User: The target is acyl carrier protein from Pseudomonadota, possibly a single domain of it.

Target sequence: MTIDIDELKNLILDAAEKEEPDGGISPDEVLFGEESRLDLDSIDALQISMAIQQRYGIRLSDSKETRRAMASLQSLAAFLSQ

Starting nanobody, numbered sequentially like the target: QVQLVESGGGLVQAGASLRLSCAASGSDLDDDFVLHGWYRQAPGKQRELVAAILDGLGFTNYADSVKGRFTISRDRAKNMVYLQMNSLKPEDTAVYYCNFRWIAGGGLEESWGQGTQVTVSS

Here is the predicted structure of the unmutated complex.
């Protein structure tokens, strides 16, 4: 399954109830942490995981592997496409 | 069914510390995507998030009013969640609730404890 990065972006923004920042979100842009423009937190991560499971049927775990996958849209899309 | 029991509340003076504990039983949620949280509700106010953790991912979040003073942590081996509360203020007076949220087959599920009273006198 190939994951559409634009669809994934919109799913994340909708699940976290965030608006897209000025200029859009680059595929390699950091999604979480102090360097992120989105200011996503642990509650948002839960909602995003729920949305991913509902849309793609993929269950995420609470693990370091998942943390690395969620670093950017590009890394997450690649992880989900496997 | 997940059952949560809070303990460690009490009456303290401003500036003191307390450690709240939340014991979980009745479920096998190990390694699941489970958000562990502490909420509080003061008389006449809405319940508000205090702190939450996804400890495997290493994500935490805190209400602005408690940042730098409160620390959430989890002990997976004991199935416990803790809230270390330092430099307590009268504004921290509330009933504190432990909350677990997780994804089940039918959607998002959650469980709440009965609450533990924290009273901070001036």
């Amino acid at each position: 399954m190939t994951i559409d990065i634009d669809e994934l972006k919109n799913l994340i923004l909708d699940a976290a109830e965030k608006e897209e920042p000025d200029g859009g979100i680059s595929p390699d842009e950091v999604l979480f942490g102090e360097e992120s423009r989105l200011d996503l937190d642990s509650i948002d991560a839960l909602q995003i995981s729920m949305a991913i499971q509902q849309r793609y049927g993929i269950r995420l775990s609470d693990s370091k592997e998942t943390r690395r996958a969620m670093a950017s849209l590009q890394s997450l899309a690649a992880f989900l496409s496997q | 069914q997940v059952q949560l029991v809070e303990s460690g509340g009490g009456l303290v003076q401003a500036g003191a510390s307390l450690r709240l504990s939340c014991a979980a039983s009745g479920s096998d949620l190990d390694d699941d995507f489970v958000l562990h949280g502490w909420y509080r509700q003061a008389p006449g106010k809405q319940r508000e998030l205090v702190a939450a953790i996804l400890d495997g991912l290493g994500f935490t979040n805190y209400a602005d009013s408690v940042k730098g003073r409160f620390t959430i942590s989890r002990d997976r081996a004991k199935n416990m969640v803790y809230l270390q509360m330092n430099s307590l203020k009268p504004e921290d007076t509330a009933v504190y609730y432990c909350n677990f949220r997780w994804i089940a087959g039918g959607g998002l599920e959650e469980s709440w404890g009965q609450g533990t009273q924290v009273t901070v006198s001036s």

Advisor: All structures and effects on binding here come from computation, not experiment.

User: The first trial is F33->D + L35->I + G56->N + G107->V. Binder F33 rests on target A45, L46, S49, L60 and S61, and L35 on target S42, I43 and L46. The glycines respectively hydrogen-bond to target D62 and graze M50. What happens?

Advisor: Predicted affinity falls sharply, and no reliable pose emerges. Placing a charge against a largely nonpolar patch may be costly, but any of the replacements could contribute.

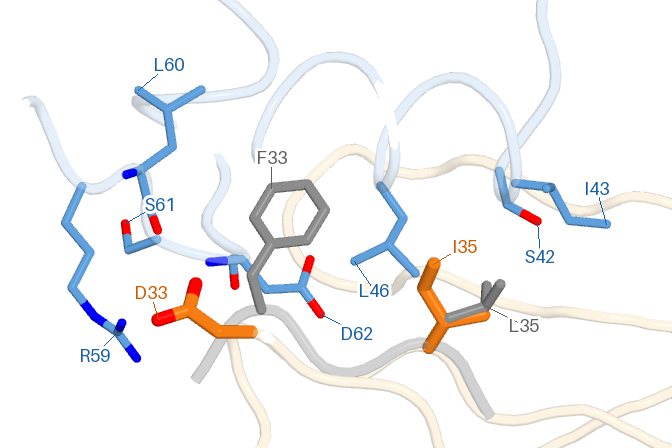
F33->D and L35->I overlaid on the earlier pose near target I43, L46 and L60, with old side chains gray, new ones orange and target residues blue. These views use one predicted model apiece and draw its polar contacts as dashes; only those that persist from model to model count as bonds in the text.

User: From the start again, what about D31->G + F33->L + G106->L + L108->I? Besides F33's contacts, binder D31 skims target S61 and D62, L108 meets target L46 and M50, and G106 has no steady partner.

Advisor: This set is predicted to stabilize the complex and becomes the best design so far. Binder G31 forms a backbone-to-backbone hydrogen bond with target D62, and L33 shifts onto target L60, S61 and D62. I108 keeps the same partners, while L106 brushes target Q54. Removing an acid near D62 may help, though the effects are mixed together.

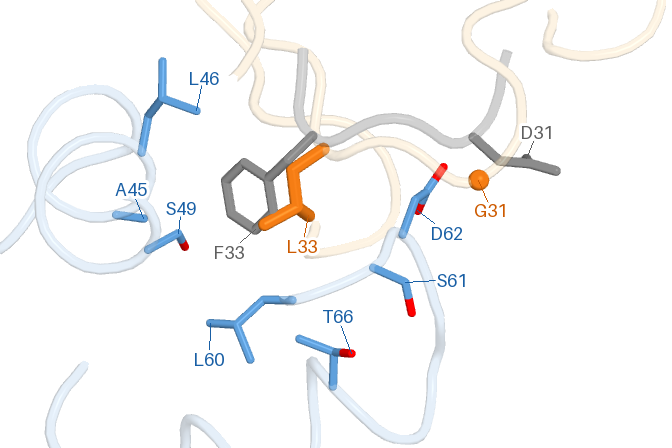
F33->L and D31->G near target L46, L60, S61 and D62.

User: Building on that, how does H36->V + F59->Y + T60->I + L106->G fare? Binder F59 lies against target F32, S42 and A45. T60 and L106 graze target S42 and Q54 respectively, and H36 makes no lasting contact.

Advisor: Predicted affinity holds about level, so none is kept. Binder Y59 adds target R67, and G106's backbone bonds to target Q54, but G56 loses its bond to target D62. These may offset each other.

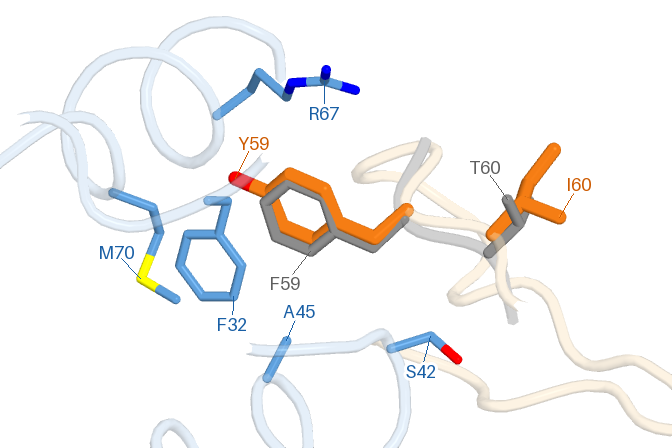
F59->Y and T60->I near target F32, S42 and R67.

User: And I103->V? This binder isoleucine in CDR3 covers target L46, S49 and M50.

Advisor: The predicted stability is essentially unchanged, and isoleucine stays. Valine loses target L46 but keeps the others, while binder L106 settles against target Q54, perhaps compensating.

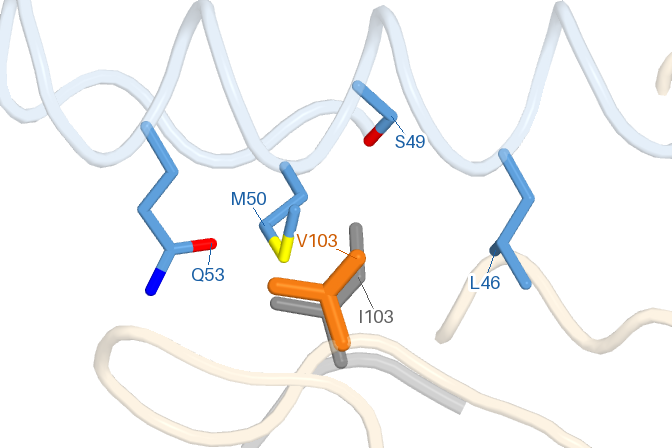
I103->V beside target L46, S49 and M50.

User: Next is L35->T + D55->G + N61->A + G107->A. Binder L35 sits on target S42, I43 and L46, and D55 near the like-charged target D62. N61 touches target D41 and hydrogen-bonds to S42, while G107 skims target M50.

Advisor: Together they are predicted to destabilize the complex and are dropped. Binder T35 hardly reaches leucine's partners, and A61 cannot make the side-chain hydrogen bond. Those losses plausibly outweigh any relief of charge repulsion.

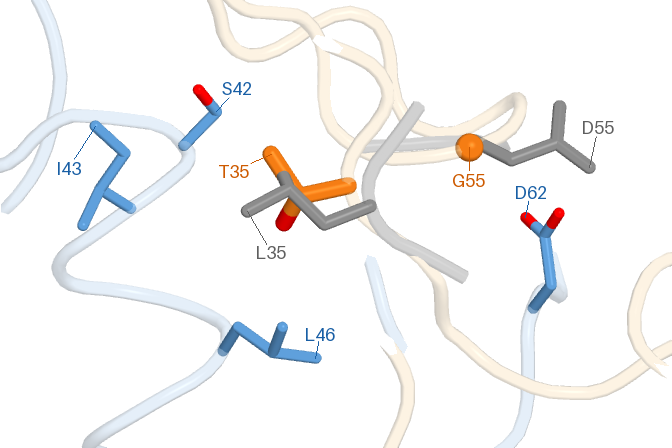
L35->T and D55->G near target I43, L46 and D62.

User: What about G31->A + D32->G + G56->E + I103->M? Binder G31 and G56 bond through their backbones to target D62, D32 forms a salt bridge with target R59, and I103 covers target L46, S49 and M50.

Advisor: Predicted affinity falls steeply. Position 31's bond and the salt bridge vanish, and binder M103 touches only target M50 and Q53. E56 keeps its backbone bond but presses an acid against target D62. Any of these could hurt.

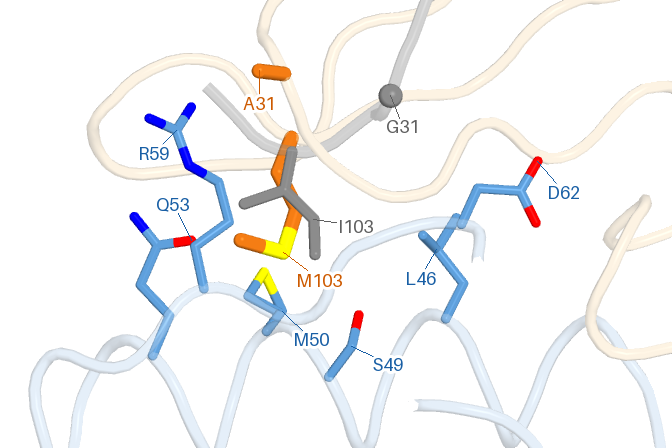
I103->M and G31->A near target L46, M50 and D62.

User: And D32->F + L35->R + L54->A + F59->L? Binder D32 pairs with target R59, while L35, L54 and F59 share the target surface around S42, A45 and L46.

Advisor: These are predicted to destabilize the complex severely, leaving no trustworthy pose. Removing a salt-bridging acid and bringing arginine to a nonpolar patch are possible causes, neither tested alone.

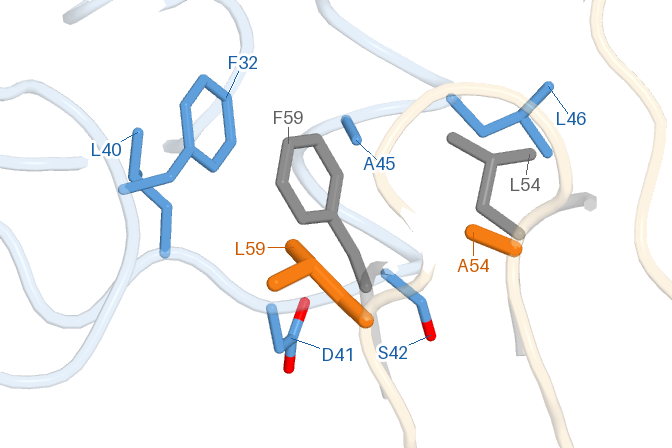
F59->L and L54->A near target F32, A45 and L46.

User: How about L54->Y + G56->R + L106->Q + I108->W? Binder L54 contacts target A45 and L46, G56 bonds to target D62, L106 brushes target Q54, and I108 meets target L46 and M50.

Advisor: Predicted affinity falls a long way, and the binder cannot be placed with confidence. Three positions become much bulkier, so crowding is a reasonable guess.

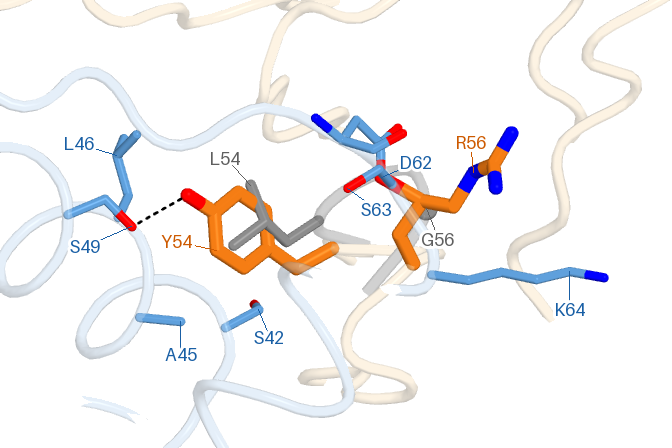
L54->Y and G56->R near target A45, L46 and D62.

User: What does L57->E do? This binder leucine in CDR2 leans on target T66 and R67, with a backbone bond to R67.

Advisor: It is predicted to destabilize the complex, so leucine stays. Glutamate only grazes target R67 and forms no salt bridge, while binder L33 and G56 also lose contacts. Nonpolar packing seems more useful here than an opposite charge.

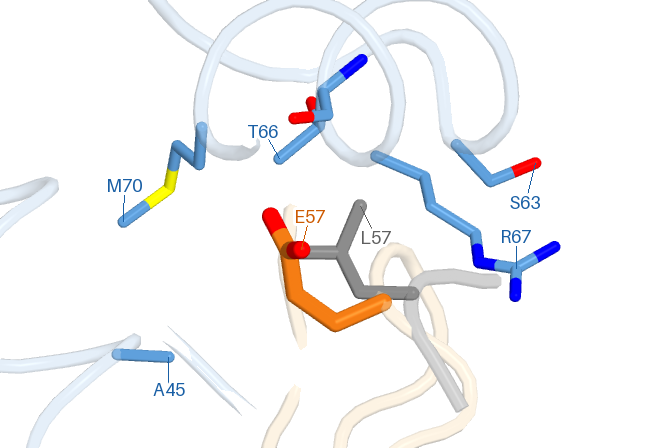
L57->E beside target T66 and R67.

User: And L106->R, where the binder's leucine just brushes target Q54?

Advisor: Predicted affinity hardly moves, and the replacement is not kept. Arginine only skims target M50 and Q54, suggesting a tolerant edge position, although binder L57 loses its bond to target R67.

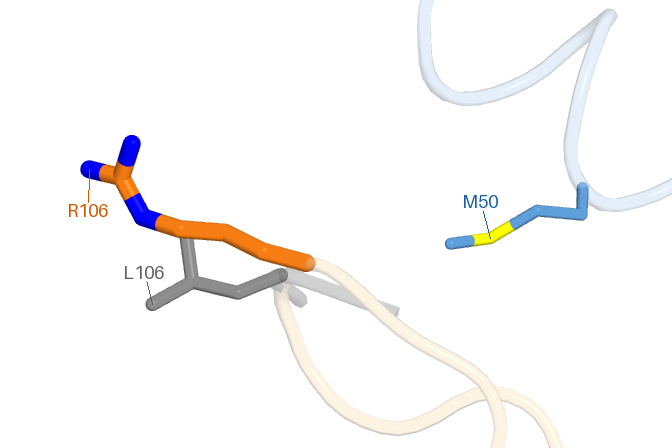
L106->R near target M50.

User: What about F59->I? The binder's ring lies against target F32, S42 and A45.

Advisor: Predicted affinity rises, giving a new best design so far. Isoleucine keeps target F32 and S42. Binder L57 trades target R67 for M70, I103 reaches target Q53, and R74 gains a salt bridge with target D62, though G56 loses its bond there. The gain may come from this resettling more than from isoleucine's own contacts.

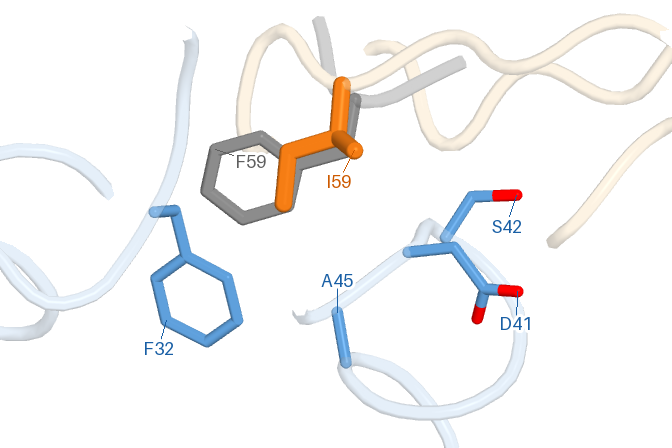
F59->I near target F32, S42 and A45.

User: From there, how does I103->N fare? Binder I103 now spans target L46, S49, M50 and Q53.

Advisor: A large fall in affinity is predicted. Asparagine keeps target M50 and hydrogen-bonds to target Q53 and R59, but leaves L46 and S49, and binder R74's salt bridge goes. Polar bonds apparently cannot replace nonpolar coverage of this helix.

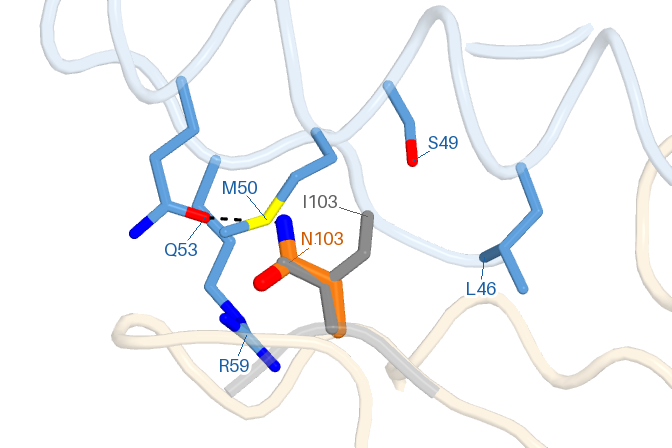
I103->N near target L46, M50, Q53 and R59.

User: And I108->L, restoring the starting residue? Binder I108 currently touches target L46, Q47 and M50.

Advisor: The reversal is predicted to destabilize the complex, so isoleucine stays. Leucine misses target Q47, and binder R74's salt bridge is lost. Both side chains are equally large, so isoleucine's branching probably fits better.

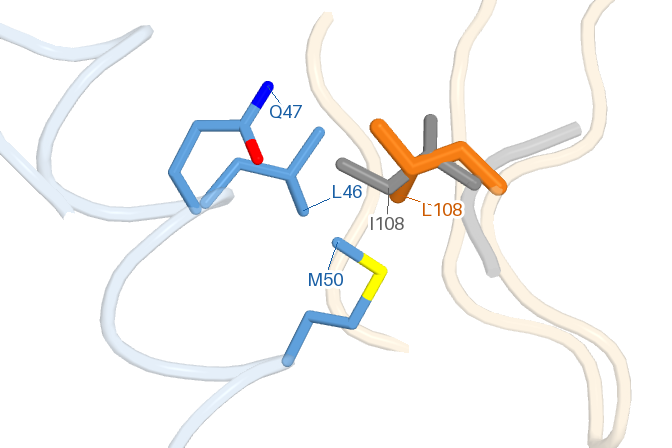
I108->L beside target L46, Q47 and M50.

User: What happens with I59->K? The binder's isoleucine rests on target F32 and S42.

Advisor: Lysine is predicted to stabilize the complex, making this the best design so far. It forms a salt bridge with target D39, lies against D41, and makes backbone hydrogen bonds with L40 and S42. Binder L54 and L57 also bond to target S42, and N61 to target D41, while R74's salt bridge goes. A positive charge likely suits this acidic loop and helps seat CDR2.

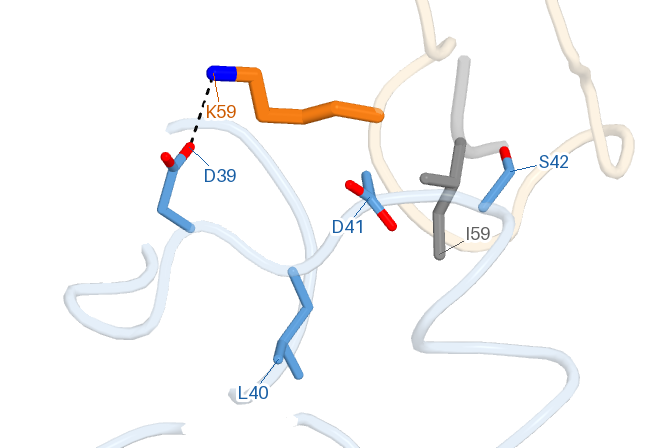
I59->K near target D39, D41 and S42, with the old binder overlaid on the new pose.

User: Next, on that design, is L29->F + D32->Q + K59->I + G105->Q. Binder D32 and K59 form salt bridges with target R59 and D39 respectively. G105 grazes target Q53, and L29 has no steady partner.

Advisor: Predicted affinity falls, and the set is discarded. Binder Q32 retains a hydrogen bond to target R59, I59 returns to target F32 and S42, and neither F29 nor Q105 holds a contact. Losing lysine probably contributes, given the previous trial.

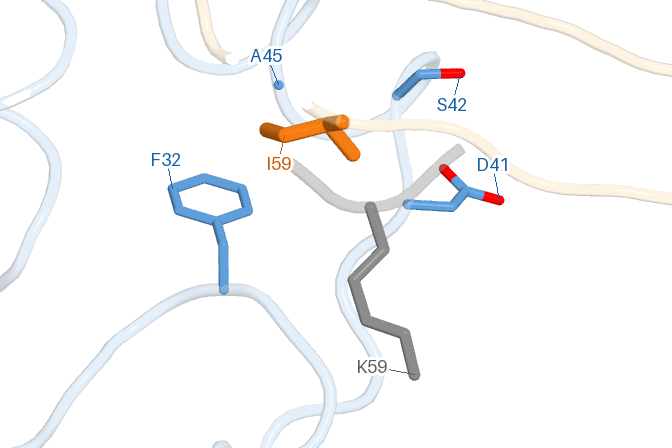
K59->I near target F32, D41 and S42, with the old binder overlaid on the new pose.

User: And T60->A? The binder's threonine only skims target S42.

Advisor: The prediction shows no real change, so threonine remains. Alanine makes the same faint contact, suggesting this side chain contributes little.

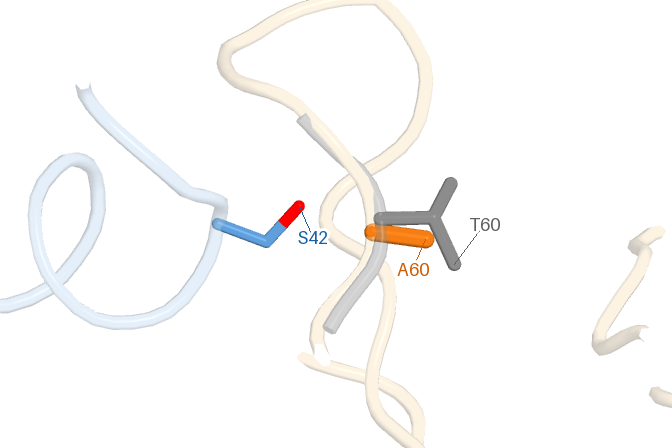
T60->A near target S42.

User: What about K59->D? The binder's lysine pairs with target D39 and contacts L40, D41 and S42.

Advisor: This is predicted to destabilize the complex greatly. Aspartate keeps only a backbone bond to target S42, and binder D55 and N61 lose hydrogen bonds too. Repulsion from target D39 and D41 is the likely reason.

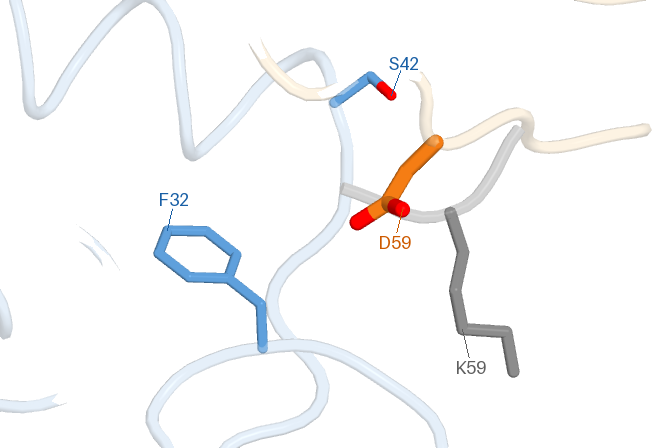
K59->D near target F32 and S42.

User: Which design is best overall, and what does this target want?

Advisor: The best carries D31->G + F33->L + F59->K + G106->L + L108->I, with a confidently modelled interface and predicted affinity far above the start.

Its sequence is: QVQLVESGGGLVQAGASLRLSCAASGSDLDGDLVLHGWYRQAPGKQRELVAAILDGLGKTNYADSVKGRFTISRDRAKNMVYLQMNSLKPEDTAVYYCNFRWIAGLGIEESWGQGTQVTVSS

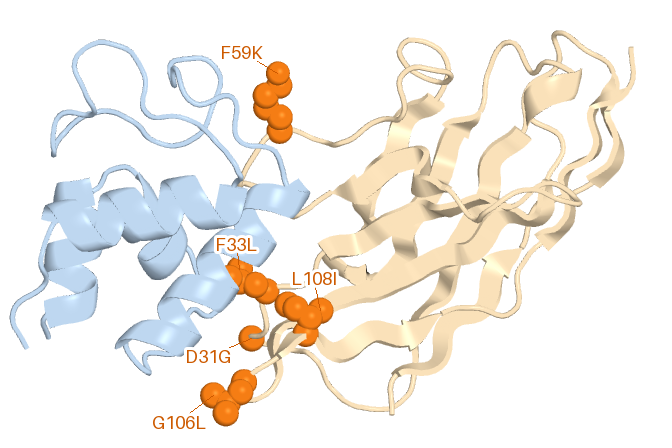
The final complex, with target pale blue, binder pale orange and side chains differing from the start as orange spheres.

The predictions favor nonpolar coverage of the target helix carrying I43, L46 and M50: isoleucine or valine at binder 103, isoleucine over leucine at 108, and probably leucine at 35 and 54. They also favor leucine at binder 57, which ends up against target F32, A45 and M70.

Around that patch, they favor lysine at binder 59, facing target D39 and D41, with binder N61 hydrogen-bonding nearby. Binder G31, D32 and L33 hold the target's R59 to D62 loop, though none was tested alone. Binder positions 60 and 106 appear tolerant.

The predictions argue against acids at binder 57 or 59 and asparagine at 103 and, less certainly, against losing binder D32's salt bridge or enlarging several interface residues at once.